# Designing a minibinder against ribosomal protein bS20

A lone tyrosine sits among the hydrophobic patches and basic side chains of this largely helical site on small ribosomal subunit protein bS20 from Chloroflexota. All structures and binding outcomes here are computed predictions, and none comes from an experiment.

Target sequence: MPSIRSARVSNRRMLRNRSIRRSIRTYRTNAQRAFETGSLDESRTAASLVTRVLDKAARKGVIHPNKAARLKSRIAKKLNSIVS

Starting binder: DEEEAEEAAQIFAREFREAVRELERENPDDPARAIELAEALTFLVYEEILEDEDEDESDDYIIREFRQLMAGLAARRKAAEAAEEEEEEEQ

Predicted starting complex, target first:
Amino acid sequence: MPSIRSARVSNRRMLRNRSIRRSIRTYRTNAQRAFETGSLDESRTAASLVTRVLDKAARKGVIHPNKAARLKSRIAKKLNSIVS
Amino acid sequence: DEEEAEEAAQIFAREFREAVRELERENPDDPARAIELAEALTFLVYEEILEDEDEDESDDYIIREFRQLMAGLAARRKAAEAAEEEEEEEQ
């Protein structure tokens, strides 16, 4: 099984998140298992929920609209990758 | 400025917590599964913010908020596991 850990995860950012660093691999494994064992409907619901939250955050100025679009696309791709 | 970025991150986290509650309400017969999905979804958002090369002023605050969300969801999962263990000991 290829590593779920992205080669693009910056060591700089992960080191700055010291309090969760040792747990990241466990969280990643748990997240993959949760969606791998679920139905396509669960993944579609998750994608819909995250899309609504990111769109709302962009409207409120919490994140830039371009960032919201990027995150939505990447999360959708990740969910598709897990369940396919 | 910095205070505004922190407030924005708290707003984002609040919106996400409301979405988590919606997940729970839509799965009244299997609340443990709703928690598992919420934890997983929260982590996926957290990881994508960590991996994004374009940093916003709010990012560190959002990361902090989502870390707290994940910790809370993990605690709820562990409590459910402990309750199941107690039930077995009573038999």
């Amino acid at each position: 099984m290829p590593s779920i850990r992205s080669a693009r995860v910056s060591n700089r950012r992960m080191l700055r998140n010291r309090s969760i660093r040792r747990s990241i691999r466990t969280y990643r494994t748990n997240a993959q298992r949760a969606f791998e064992t679920g139905s396509l409907d669960e993944s579609r619901t998750a994608a819909s929920l995250v899309t609504r939250v990111l769109d709302k955050a962009a409207r409120k100025g919490v994140i830039h609209p371009n960032k919201a679009a990027r995150l939505k696309s990447r999360i959708a791709k990740k969910l598709n990758s897990i369940v396919s | 400025d910095e205070e505004e970025a922190e407030e924005a991150a708290q707003i984002f986290a609040r919106e996400f917590r409301e979405a988590v509650r919606e997940l729970e309400r839509e799965n009244p017969d299997d609340p443990a599964r709703a928690i598992e999905l919420a934890e997983a979804l929260t982590f996926l958002v957290y990881e994508e913010i960590l991996e994004d090369e374009d940093e916003d002023e709010s990012d560190d605050y959002i990361i902090r908020e989502f870390r707290q969300l994940m910790a809370g969801l993990a605690a709820r999962r562990k409590a459910a596991e402990a309750a199941e263990e107690e039930e077995e000991e009573e038999q």

The binder has three helices and 91 residues. Each step edits the best design so far, initially this starting sequence. Residues belong to the binder unless marked as the target's.

Step 1. What do L23Q, V45R, Y46F and D60E do together? Prediction: They are strongly deleterious. No reliable pose emerges, so the new contacts are unknown. L23 in helix 1 originally rests on target L49, and V45 in helix 2 grazes target V50 and I75. Polar or charged replacements may suit these hydrophobic neighbors poorly.

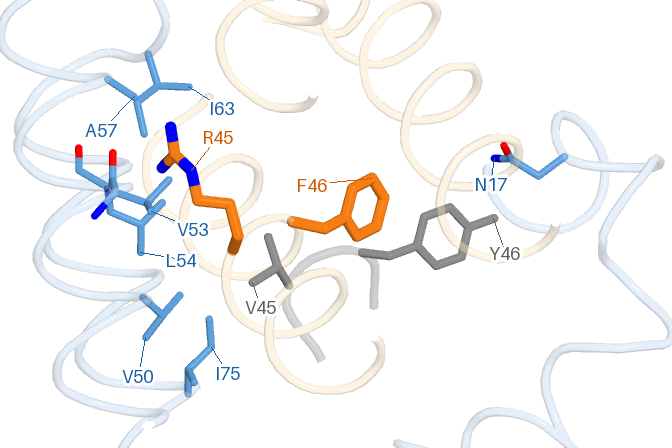
V45R and Y46F overlaid on the earlier pose, with old side chains gray, new ones orange and target residues, including V50 and I75, blue. These views use one predicted model apiece and draw its polar contacts as dashes; a bond that most other predictions lack is treated as absent in the text.

Step 2. How do I11M, E39G, F43I and A74V fare? Prediction: Computed affinity is lower. In helix 2, G39 gives up contact with target Y27, while I43 keeps phenylalanine's partners and adds target A31. In helix 1, position 11 shifts from target V62 to target K60. Glycine may cost both packing and helix stability.

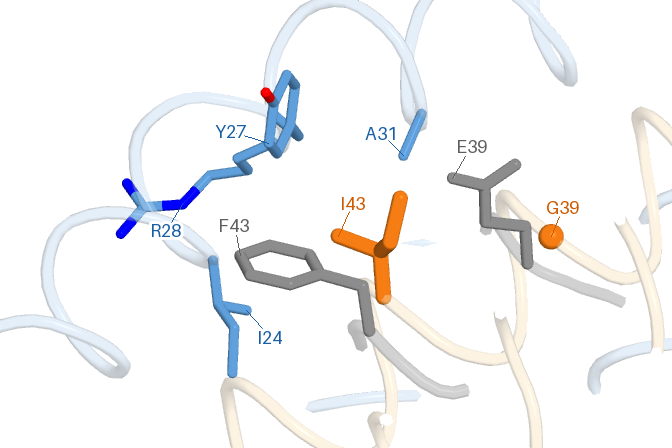
F43I and E39G beside target I24, Y27, R28 and A31.

Step 3. What follows from E22D, F43Y, V45S and A71I? Prediction: The complex is expected to be greatly destabilized. The binder cannot be placed reliably. Shortening E22 in helix 1 could break its salt bridge to target R52, and a hydroxyl on F43 could disturb packing around target Y27, but neither cause is isolated.

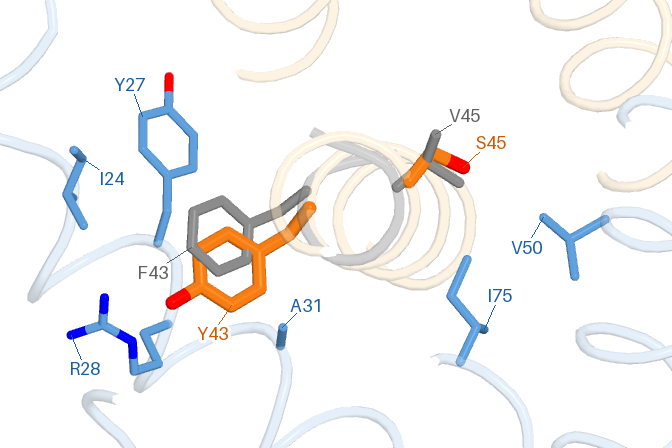
F43Y and V45S overlaid on the earlier pose, near target Y27, V50 and I75.

Step 4. What about I11V and I49W? Prediction: The pair is neutral and is not kept. Late in helix 2, position 49 exchanges a backbone hydrogen bond to target R13 for packing against target L54, I63, K67 and L71. Positions 11 and 12 both leave target V62, perhaps offsetting that gain.

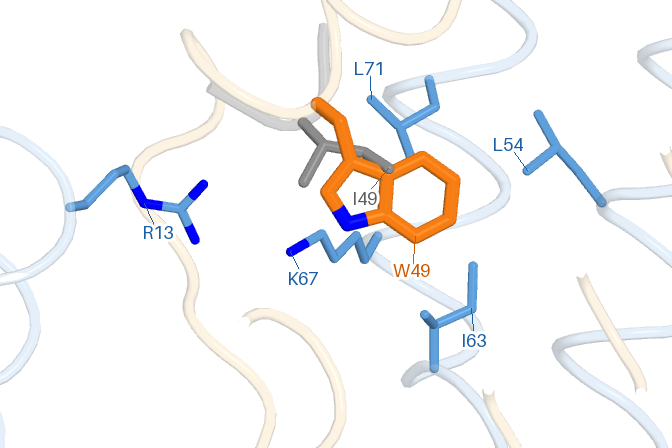
I49W among target L54, I63, K67 and L71.

Step 5. How does the binder respond to L23W and A40M? Prediction: Modelled affinity falls. W23 extends from target L49 to target T45 and A46, while M40 in helix 2 meets target A31 and F35, as alanine does. Salt bridges to target K67 and R13 vanish elsewhere, so the added bulk may shift the binder.

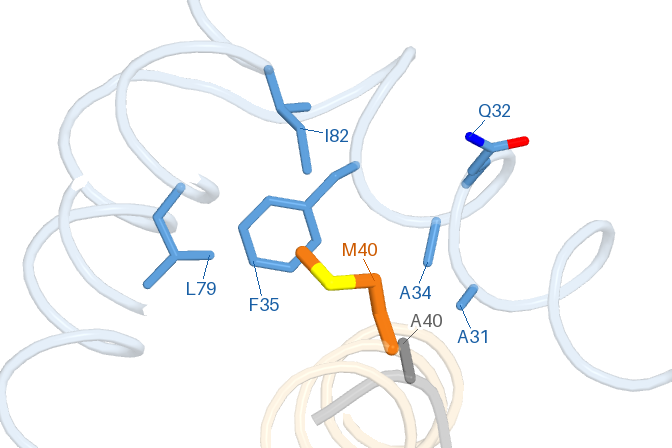
A40M near target A31, F35 and L79.

Step 6. What is the effect of A8Y, F16L, E36I and R67W? Prediction: The set is severely damaging. In helix 3, W67 lies against target S23 and Y27 but forfeits arginine's hydrogen bonds to target N17 and S19. In helix 1, the smaller L16 scarcely reaches target V53. Either loss could matter, whereas positions 8 and 36 keep their partners.

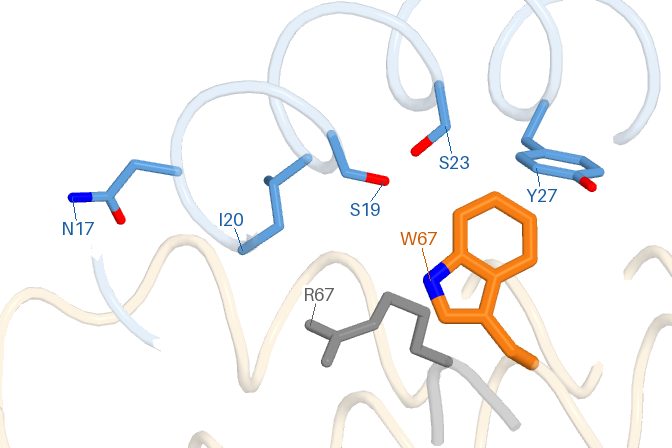
R67W with target N17, S19, S23 and Y27.

Step 7. Where do E47D and L50R lead? Prediction: They are tolerated, without displacing the best design so far. In helix 2, the shorter D47 keeps its salt bridge to target R28 but loses target K78. R50 gains packing against target I24, possibly balanced by repulsion from target R28.

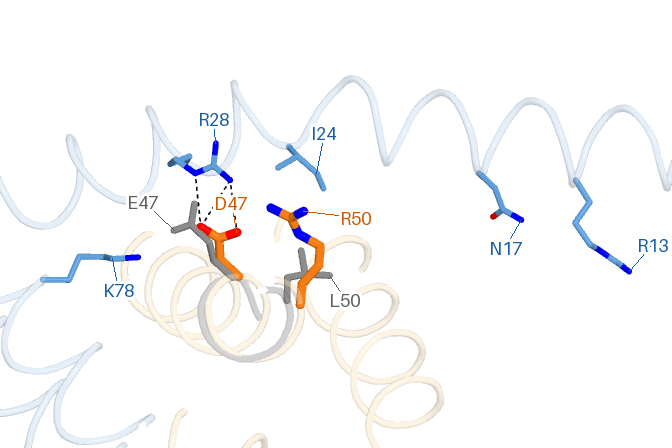
E47D and L50R near target I24, R28 and K78.

Step 8. What happens with R33I, L41K, F43M and S58L? Prediction: Expected affinity is far lower. No dependable pose results. In helix 2, isoleucine cannot reproduce R33's salt bridge to target E42 or its hydrogen bond to the backbone of target A34. Lysine also brings charge where L41 meets target A46. Both are plausible causes.

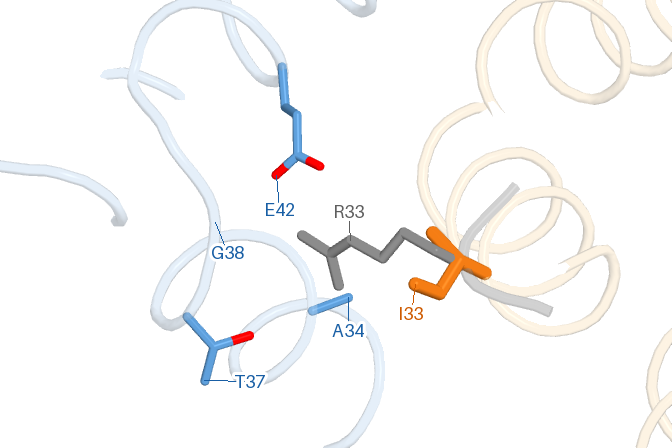
R33I overlaid on the earlier pose, beside target A34 and E42.

Step 9. How do L50E and D56E compare? Prediction: They are beneficial, and both are carried forward. In the loop, D56 only brushes the target, whereas the longer E56 hydrogen-bonds to the backbone of target H64 and lies against target K67. Position 50 loses its backbone bond to target R13, and Y46 moves from target I20 to target I24. Longer reach may help, as may extra negative charge near a basic protein.

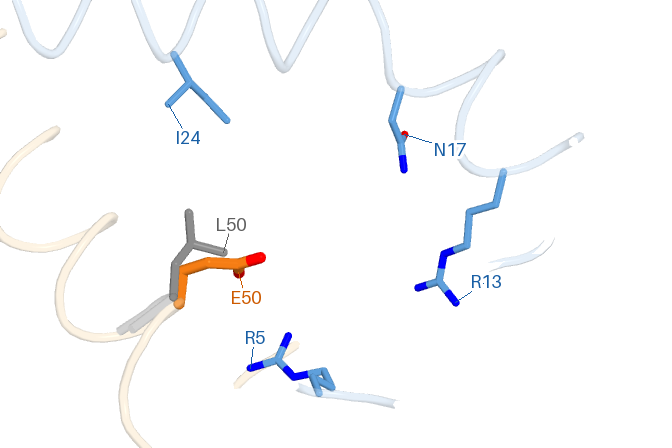
L50E with target R5, R13, N17 and I24.

Step 10. What do E15L and Y46F change? Prediction: Computed affinity is about the same, and neither is kept. In helix 1, L15 trades salt bridges to target K56 and K60 for nonpolar contact with those residues and target A57. F46 still meets target I24, suggesting that the hydroxyl is dispensable.

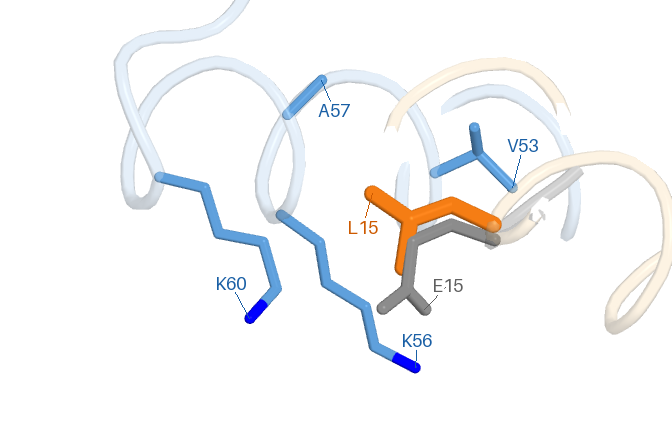
E15L beside target K56, A57 and K60.

Step 11. What results from A8H, I49F, R67F and A74S? Prediction: They are expected to stabilize the complex, and all join the best design so far. F49 adds target I63 and K67 to its contact with target L71. Where R67 meets target I20, F67 also covers target M14, S23, I24 and Y27. H8 and S74 keep their positions' neighbors. Broader aromatic packing is a plausible reason, though no edit is isolated.

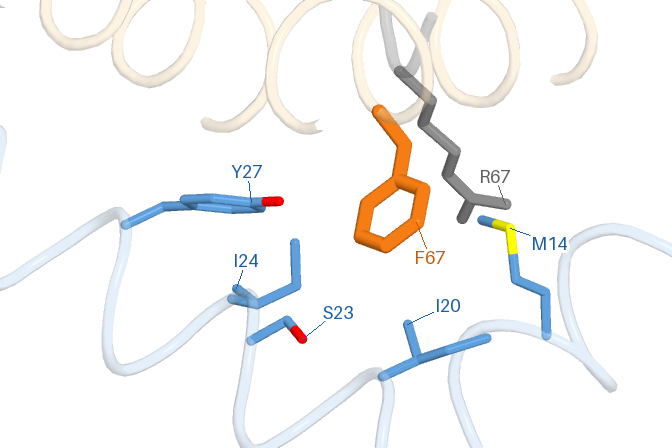
R67F among target M14, I20, S23, I24 and Y27.

Step 12. How do E48D and E51Y play out? Prediction: They are highly deleterious. Both glutamates, near the end of helix 2, originally pair with target K78. D48 turns to target R70 and R74, and Y51 makes only glancing contact. The loop also loses bonds to target R74 and K67, so a disrupted charge network is a likely explanation.

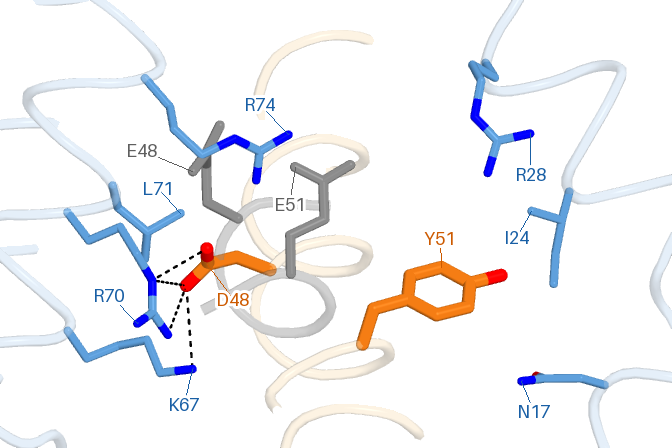
E48D and E51Y near target R28, R70 and R74.

Step 13. What comes of Y46F and M70L? Prediction: The effect is neutral, and the edits are dropped. Position 46 still touches target I24, and position 70 in helix 3 still touches target Y27. Similar hydrophobic side chains appear interchangeable here.

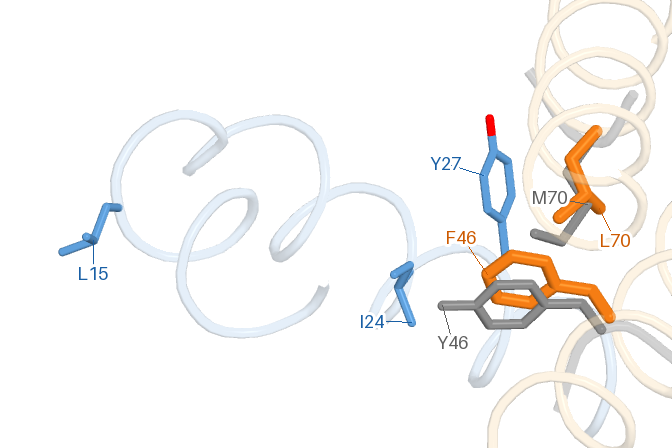
Y46F and M70L with target L15, I24 and Y27.

Step 14. How does the design take A19V and F67M? Prediction: The pair is tolerated but not retained. M67 touches target R16 and I20, a smaller patch than the ring covers, while V19 in helix 1 settles against target L49. Either these changes cancel or the ring is not essential.

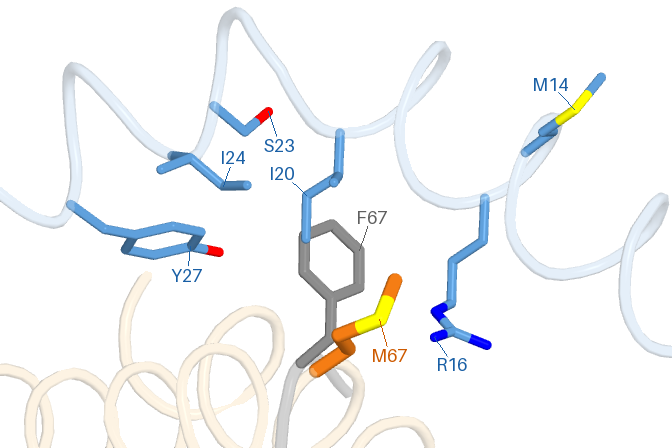
F67M near target R16, I20 and Y27.

Step 15. What if the edits are H8A, F49I, F67E and A71P? Prediction: Modelled affinity drops sharply. No trustworthy pose is found. Besides the reversions at positions 8 and 49, glutamate puts charge where F67 covers target I20 and I24, and proline may distort helix 3.

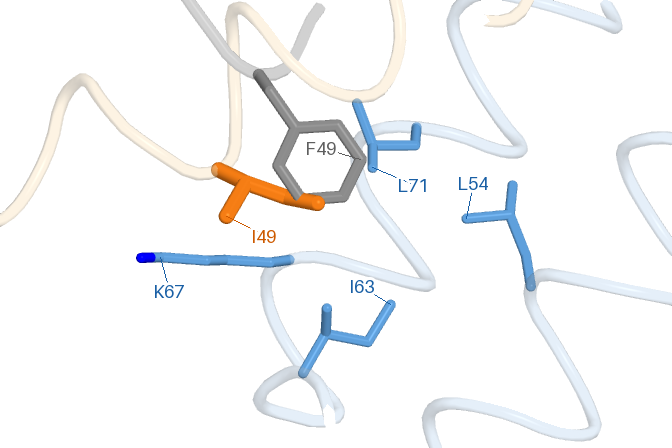
F49I with target L54, I63, K67 and L71.

Step 16. What do A32V, Y46G, F49I and E56D produce? Prediction: The combination is damaging. G46 loses target I24, I49 retains only target L71, and D56 loses the hydrogen bond to target H64. Position 32 in helix 2 has no lasting contact either way. The shortened side chains probably leave too little interface.

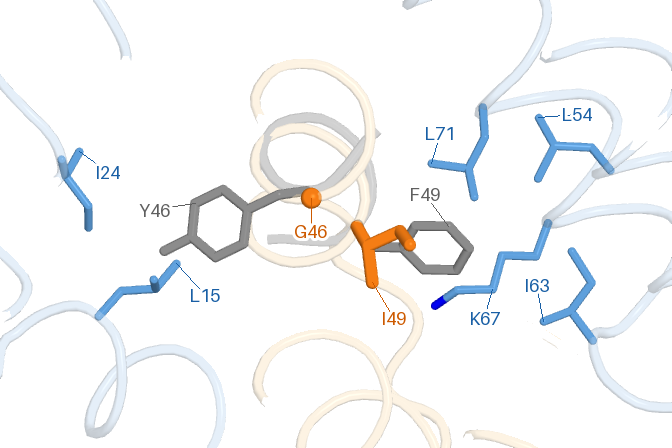
F49I and Y46G near target I24, I63 and L71.

Step 17. How do A19K, F43Y, Y46W and D52E turn out? Prediction: They are expected to destabilize the complex. K19 reaches target L49 and V53 but approaches the like charge of target R52. In the loop, E52 loses aspartate's salt bridge to target K67 and its contact with target L71. Y43 and W46 keep the same partners, so the charge interactions may be responsible.

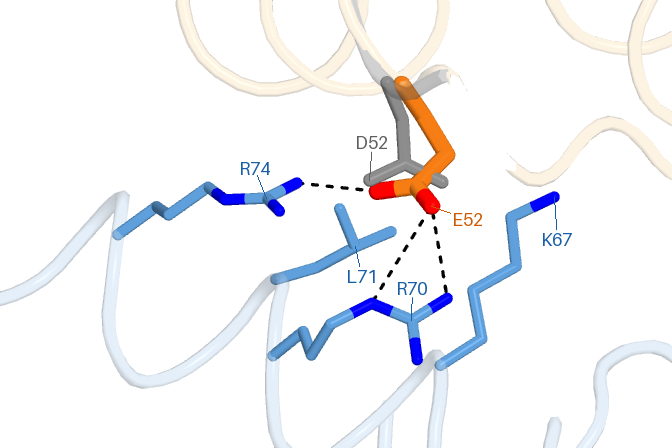
D52E among target K67, R70, L71 and R74.

The best design overall comes from step 11. It carries A8H, I49F, L50E, D56E, R67F and A74S, and its predicted affinity is higher than that of the starting binder.

Final binder: DEEEAEEHAQIFAREFREAVRELERENPDDPARAIELAEALTFLVYEEFEEDEDEEESDDYIIREFFQLMAGLSARRKAAEAAEEEEEEEQ

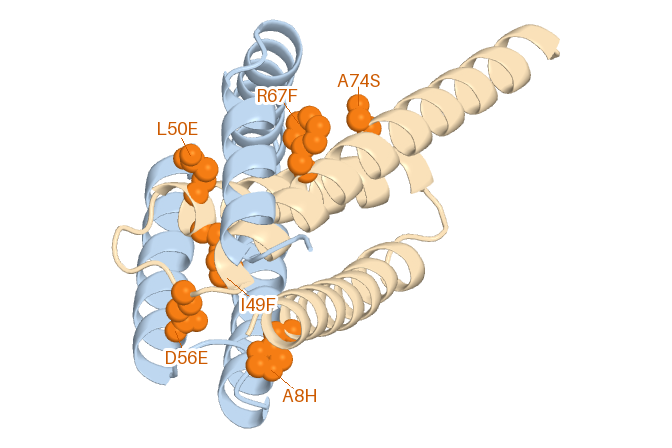
The final complex, with the target pale blue, the binder pale orange and side chains that differ from the start as orange spheres.

The predictions favor a hydrophobic face bordered by acids. F12, F16 and L23 cover the target's L49 to A57 stretch, while L37, A40, L41, F43 and L44 gather around target A31, F35 and A46. Large hydrophobic side chains suit positions 49 and 67, facing target L71 and I20 respectively, and position 46 accepts tyrosine or phenylalanine.

Among charged residues, the predictions favor E48 and E51 beside target K78, D52 and D54 beside target R70, E56 within reach of the backbone of target H64, and R33 opposite target E42. Although grouped edits leave individual causes uncertain, the predictions discourage charge within the hydrophobic face, glycine or proline in the helices, and disturbing the acids at positions 48, 51 and 52.